The target is a DUF2188 domain-containing protein from Cupriavidus.

Target sequence: MVGHNVHVVPAGDRWAVVADGGHGRETFRTQEEAVASGTEKARQREVDLFVHGRDGQTRARNSYGQDPHNIRGRPM

Starting binder: SVKKLVKRRLKEFKRMVNYYLRLFKKRKKLTPEQKKIKRYILRQRRKVIKYFENNFLKTGKGTEKEVQEAYEDIQAEFLVYTFDSMLENGIV

A model of the two together, with the target as the first chain:
């Protein structure tokens, strides 16, 4: 089973990085900080990073897996 | 105030729900798994609204910190599960 993708999501007025299906999420004051942390996690896990806006809309999808079919999800 | 914060968070949550529901409207026919995801979204909308109404709006109790922490948990769980499920089932 491929591991869970990493998400950067709004968390009220802050931003959260969610990996492992929502367990043990970290929060940050800015989206930039959350994206930096999420990028590292996604690279390490070789999964996609999804960055979401405050409405839940996907703003970015960064693929760190080696599977060519991930191209289908870019850009969202 | 607590009530003002709750109303703002529910508006935000409803907007997020509507965004995801709109993605299902683009499709003529849904698979059984896609229908299950849509039902989940609708069920969560009802549960979240009821939770905040019963625990904060009707009582006038609680703190802004409690509202914020509850919303952060709910938003993160809903968004991640919903998006990943939709991705796996061809909605996104």
């Amino acid at each position: 089973m491929v591991g869970h993708n990493v998400h950067v999501v709004p968390a009220g007025d802050r931003w959260a990085v969610v990996a492992d299906g929502g367990h043990g999420r970290e929060t940050f004051r800015t989206q930039e900080e959350a994206v930096a942390s999420g990028t590292e996690k996604a690279r390490q896990r070789e999964v996609d990073l999804f960055v979401h806006g405050r409405d839940g809309q996907t703003r970015a999808r960064n693929s760190y897996g080696q599977d060519p079919h991930n191209i289908r999800g870019r850009p969202m | 105030s607590v009530k003002k914060l709750v109303k703002r968070r529910l508006k935000e949550f409803k907007r997020m729900v509507n965004y995801y529901l709109r993605l299902f409207k683009k499709r003529k026919k849904l698979t059984p798994e896609q229908k299950k995801i849509k039902r989940y979204i609708l069920r969560q909308r009802r549960k979240v609204i009821k939770y905040f109404e019963n625990n904060f709006l009707k009582t006038g109790k609680g703190t802004e910190k409690e509202v914020q922490e509850a919303y952060e948990d709910i938003q993160a769980e809903f968004l991640v599960y919903t998006f990943d499920s939709m991705l796996e089932n061809g909605i996104v």

However plausible they seem, all the structures and binding effects here are computed, not measured.

What happens when the binder takes M16→T + V92→G, in its first helix and at its C-terminus?

Result: The variant is predicted to bind far more weakly, so the starting design remains the running best. M16 rests against the target's loop residues D55 and G56, which the shorter threonine hardly reaches. Glycine gives up the contact V92 makes with target M76. Both mutations remove nonpolar surface, and either could be responsible.

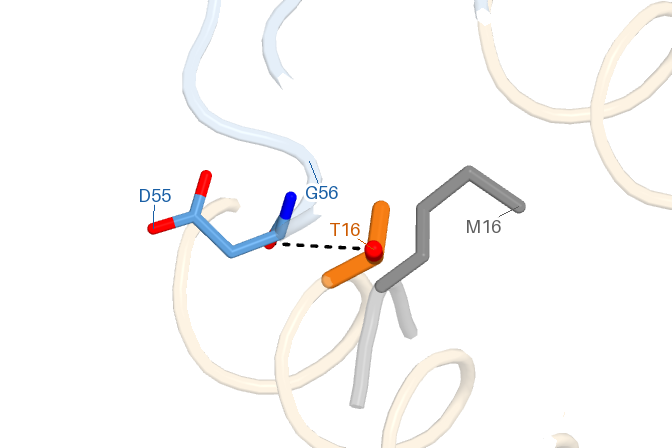
M16→T beside target D55 and G56, with the old side chain in gray, the new one in orange and the target's residues in blue. Dashes in these pictures mark polar contacts in a single prediction; the text goes by what most predictions agree on, which may be fewer bonds.

How does Y19→R, in helix 1, compare with the starting design?

Result: Predicted affinity decreases. The tyrosine lies against target G56 and Q57. Arginine keeps Q57 and forms a salt bridge and a backbone hydrogen bond with target D55, but leaves G56. Binder M16 also loses D55, and binder R8 its salt bridge to target D13. The new polar bonds apparently do not repay these losses.

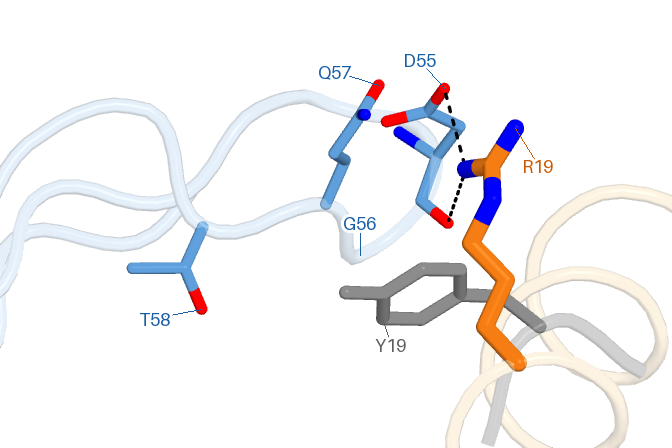
Y19→R with target D55, G56, Q57 and T58.

What does A76→V do in helix 3?

Result: The mutation is predicted to stabilize the complex, and the variant becomes the running best. Alanine touches only target R25, whereas valine also reaches V9 and A11 on a target strand. Its extra methyl groups probably fill a nonpolar space, outweighing the contact that binder L79 loses with target H52.

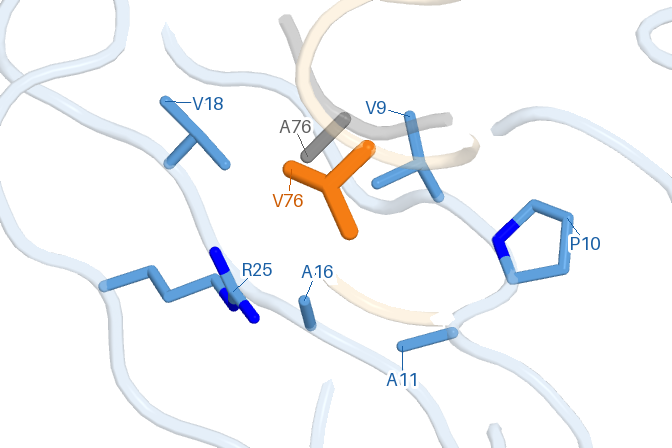
A76→V among target V9, P10, A11, A16, V18 and R25.

With V76 in place, what follows from F83→T, further along helix 3?

Result: This variant scores below the running best. The phenylalanine ring spans target H7, F50 and H52, while threonine retains the histidines but loses F50. A small polar side chain seems a poor cover for this aromatic patch.

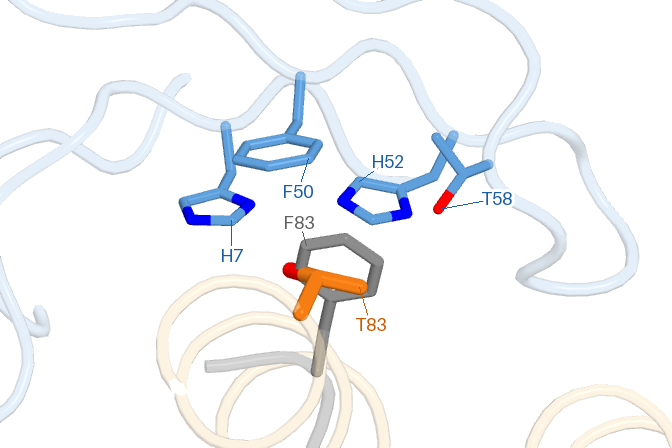
F83→T with target H7, F50, H52 and T58.

How does helix 3 respond to V76→P + V80→P?

Result: The pair is predicted to be harmless but no improvement, so both valines stay. P76 keeps target A11 and R25 and trades V9 for A16, while P80 picks up V9 alongside target H7 and V18. Compact nonpolar rings may cover this surface much as valines do. Proline usually disrupts a helix, however, so this tolerance deserves caution.

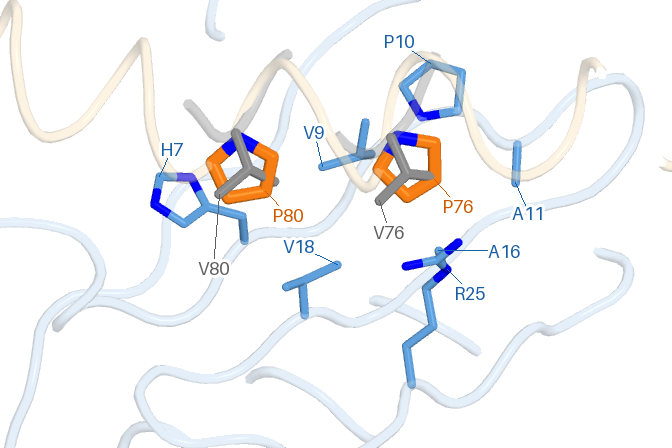
V76→P + V80→P with target H7, V9, A11, A16, V18 and R25.

What is the effect of E72→D + F83→W, both in helix 3?

Result: Predicted affinity decreases sharply. The shorter aspartate stays against target A11 and hydrogen-bonds to the backbone of G12, but lacks the glutamate's salt bridge to target R14. Tryptophan keeps the phenylalanine's partners and adds target T58, while binder Y71 and Q75 lose their contacts with G12. The missing bridge or a shift around the larger ring could explain the drop, and this variant cannot separate them.

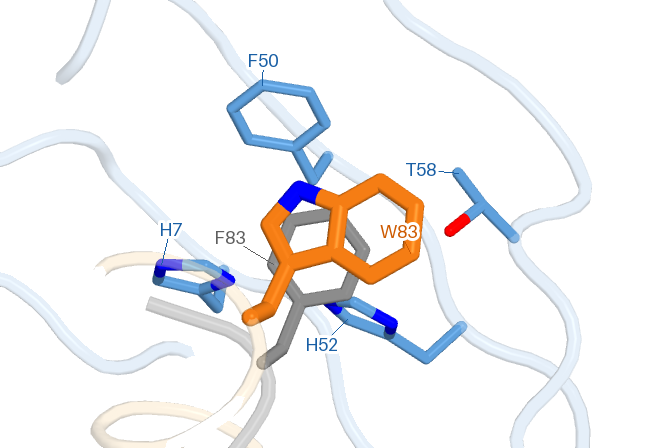
F83→W with target H7, F50, H52 and T58.

What comes of lengthening an acidic side chain in helix 3 with D73→E?

Result: Predicted affinity is essentially unchanged, and D73 stays. Aspartate forms a salt bridge with target R25, while glutamate only grazes that arginine. The bridge seems to contribute little, as is common for ion pairs exposed to water.

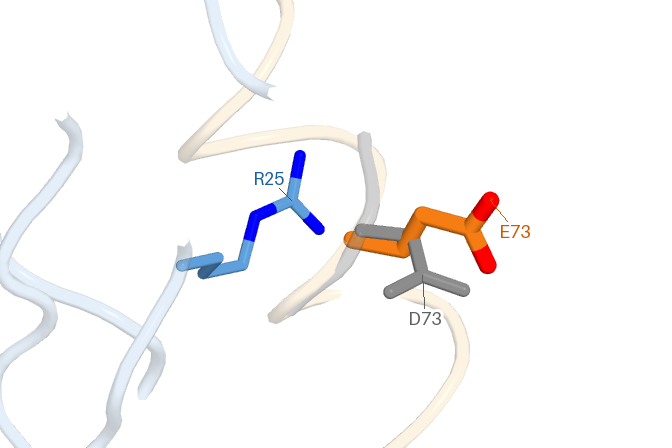
D73→E beside target R25.

And what about D73→Y?

Result: This variant scores level with the running best and is not kept. Tyrosine also makes little contact with target R25, though binder E77 now forms a salt bridge to it. The neighbor may compensate, but both substitutions suggest that position 73 is permissive.

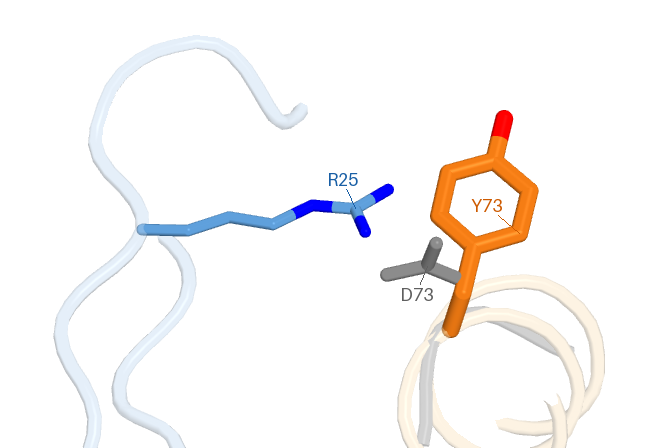
D73→Y beside target R25.

How does the binder fare with Q68→Y, earlier in helix 3?

Result: The mutation is predicted to be harmful. Glutamine only brushes target R14, whereas tyrosine settles against it. Aromatic rings often pair well with arginine, so the contacts do not explain the decline.

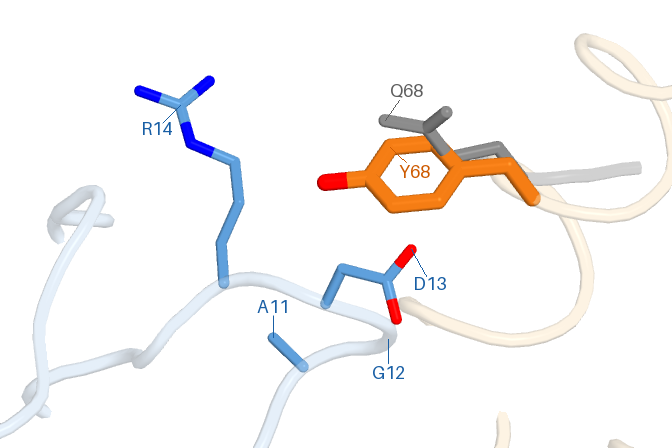
Q68→Y with target A11, G12, D13 and R14.

Back in helix 1, what does R9→V change?

Result: The variant is predicted to bind more weakly. Binder R9 lies against target G12 and forms a salt bridge with D13, while the short, uncharged valine has no lasting contact with the target. A new bridge from binder E12 to target R54 does not make up the difference, suggesting that this acidic loop favors a long, positive partner.

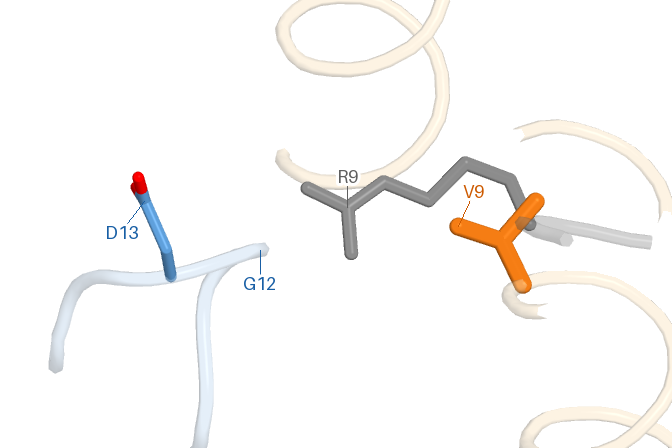
R9→V beside target G12 and D13.

What happens with M16→I, also in helix 1?

Result: Predicted affinity increases, making this variant the running best. In the design carrying V76, methionine touches only target D55, whereas isoleucine lies against both D55 and G56. A less flexible nonpolar side chain may sit more snugly where glycine leaves the loop's backbone exposed. Branching alone is probably not enough, since the smaller, polar threonine scarcely reaches this loop.

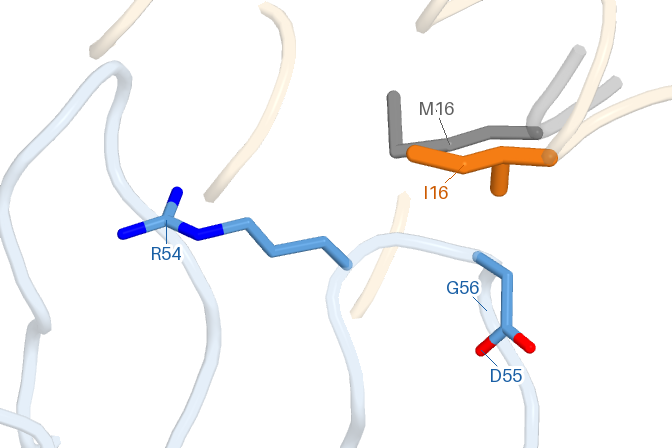
M16→I with target R54, D55 and G56.

Now that I16 is carried forward, how does R9→K + D73→S compare?

Result: The pair is predicted to destabilize the complex greatly. Lysine keeps the positive charge but hardly meets target G12 or D13, and serine gives up the salt bridge to target R25. Bridges from binder R8 to target D13 and from binder E72 to target R14 also disappear. Since position 73 tolerates other replacements and R9→V is predicted to be harmful, lysine is the likelier cause, though neither mutation is tested alone.

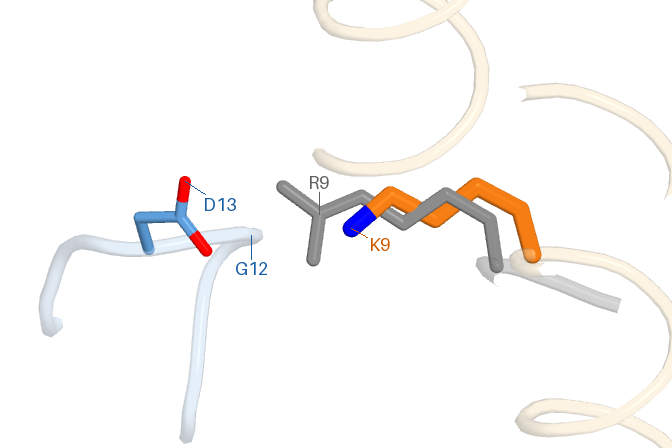
R9→K beside target G12 and D13.

What does V76→F do at the helix 3 interface?

Result: The variant scores far below the running best. Phenylalanine keeps the valine's contacts with target V9, A11 and R25 and extends to A16 and V18. However, binder E72 loses its bridge to target R14, and binder Q75 loses its hold on target P10 and the G12 backbone. The ring probably overfills a space suited to valine or proline and displaces the neighboring stretch of helix.

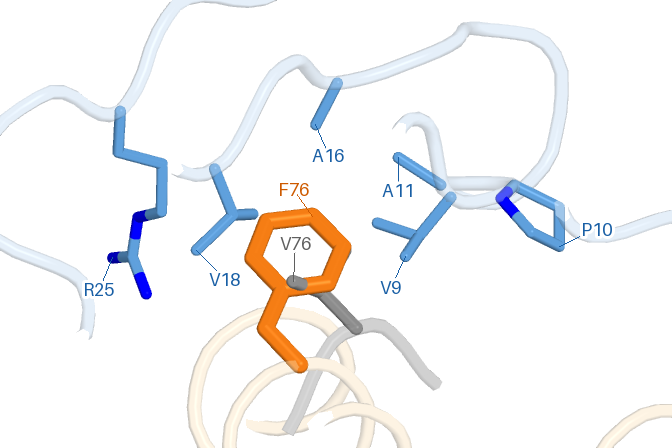
V76→F among target V9, P10, A11, A16, V18 and R25.

What is the outcome of L79→I + D84→E, both in helix 3?

Result: Together they are predicted to be helpful, and both pass into the new running best. Isoleucine keeps the leucine's contacts with target V9 and P10 and adds H52. Glutamate preserves the aspartate's hydrogen bond to target H7 and, being longer, forms another to N5. A better nonpolar fit and a longer polar reach are both plausible benefits, but neither can be credited separately.

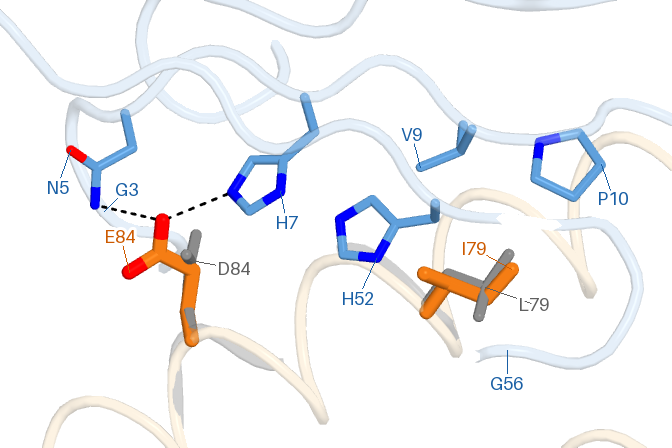
L79→I + D84→E with target N5, H7, V9, P10 and H52.

From this running best, where does I79→Y lead?

Result: The variant is predicted to bind much more weakly. Like isoleucine, tyrosine contacts target V9, P10 and H52, and it adds a hydrogen bond to the backbone of G53. Yet binder V76 comes away from target V9 and A11, and binder E72 loses its bridge to target R14. As at position 76, a bulky ring seems to make its own contacts at its neighbors' expense.

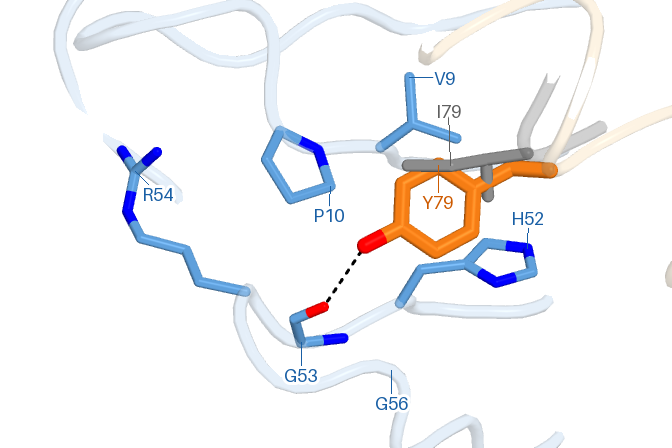
I79→Y with target V9, P10, H52 and G53.

How does Y71→K, in helix 3, affect the complex?

Result: It is predicted to destabilize it. Tyrosine rests on target G12, while lysine finds no steady partner. Binder Q75 moves its hydrogen bond from the backbone of target G12 to that of P10, and binder E72 loses its bridge to target R14. The added positive charge may disturb that neighboring ion pair.

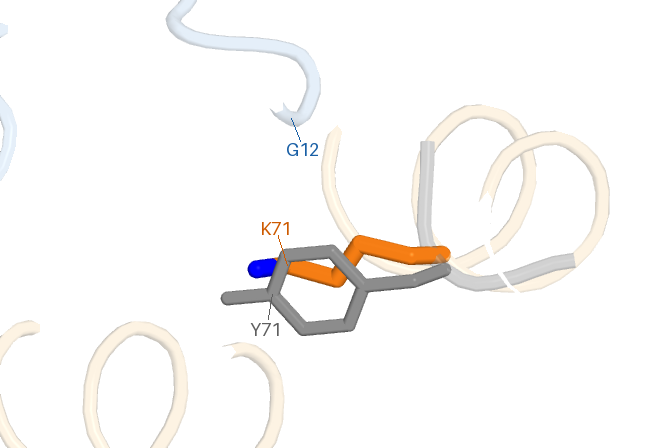
Y71→K beside target G12.

What about Y71→S at the same position?

Result: Predicted affinity holds about steady, and Y71 is retained. Serine also loses target G12, and binder Q75 shifts in the same way, but the bridge from binder E72 to target R14 survives. The ring thus looks dispensable, and the lysine's cost more likely reflects its charge or the lost bridge.

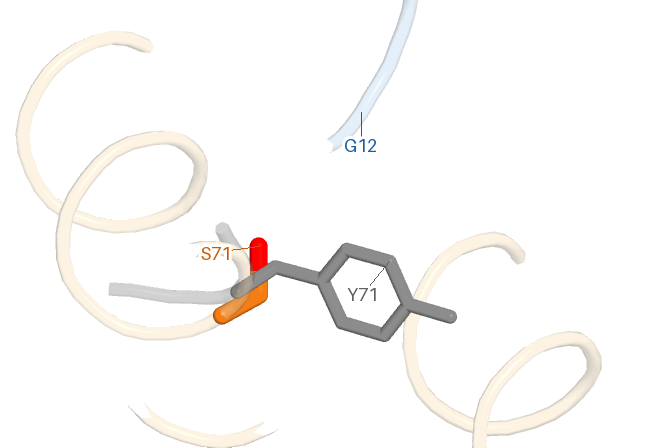
Y71→S beside target G12.

What follows from reversing the charge next door with E72→K?

Result: This variant scores below the running best. Lysine still touches target A11, but it replaces the salt bridge to target R14 with a like charge. Binder F83 also slips from target H7 toward T58. The decline suggests that the bridge matters, in keeping with its loss in the E72→D + F83→W variant.

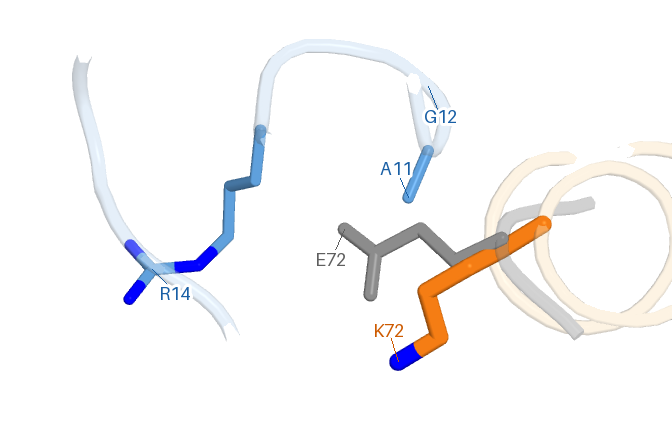
E72→K with target A11, G12 and R14.

What does L87→A do, near the end of helix 3?

Result: Predicted affinity decreases. Leucine leans on target F50, which alanine is too short to reach. Binder F83 loses target H7, and binder E84 its hydrogen bond to target N5. Leucine probably both covers the aromatic ring and steadies this end of the helix.

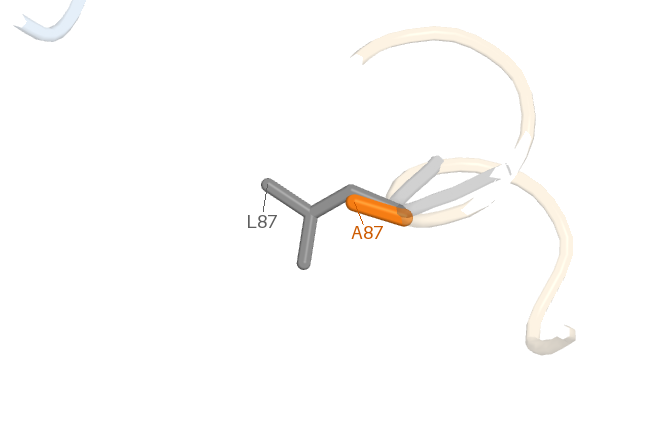
L87→A, with the old binder laid onto the new pose and no target residue close enough to be drawn.

The best design overall carries M16→I + A76→V + L79→I + D84→E. It is predicted to bind far more tightly than the starting binder, and its modelled interface is confident.

Final binder: SVKKLVKRRLKEFKRIVNYYLRLFKKRKKLTPEQKKIKRYILRQRRKVIKYFENNFLKTGKGTEKEVQEAYEDIQVEFIVYTFESMLENGIV

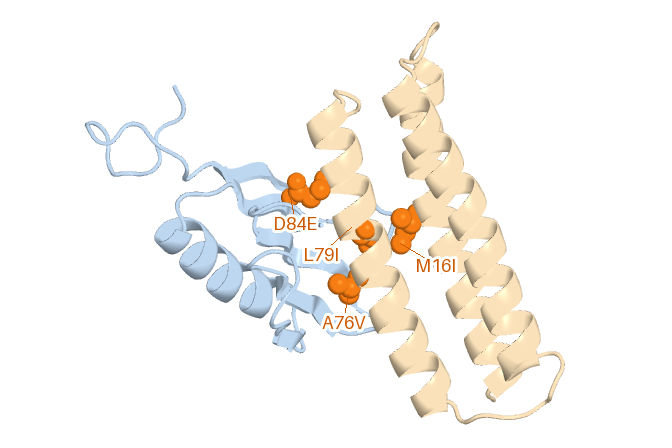
The whole final complex, with the target in pale blue, the binder in pale orange and the side chains that differ from the start as orange spheres.

What, then, does this target want from a binder? The predictions favor a helix that lays well-fitted nonpolar side chains across its strands. Binder V76, I79 and V80 cover the surface around target V9, P10, A11 and V18, and these positions suit compact aliphatic residues. Further along, binder F83 supplies a ring for target H7, F50 and H52, and L87 supplies the length to reach F50. From helix 1, the predictions favor isoleucine at 16 and tyrosine at 19 against the target loop from D55 to Q57.

Around this core, they favor arginine at binder position 9 for target D13 and glutamate at 72 for target R14. Glutamate at 84 reaches target N5 and H7, although its predicted benefit is seen only together with I79. Position 73 is tolerant, and 71 accepts serine as well as tyrosine.

The predictions argue against aromatic rings at binder positions 76 and 79, tyrosine at 68, arginine at 19, lysine at 71 or 72, and small side chains at 9, 83 or 87. On this target, a new contact appears worthwhile mainly when it leaves the surrounding nonpolar fit and the salt bridges to D13 and R14 intact.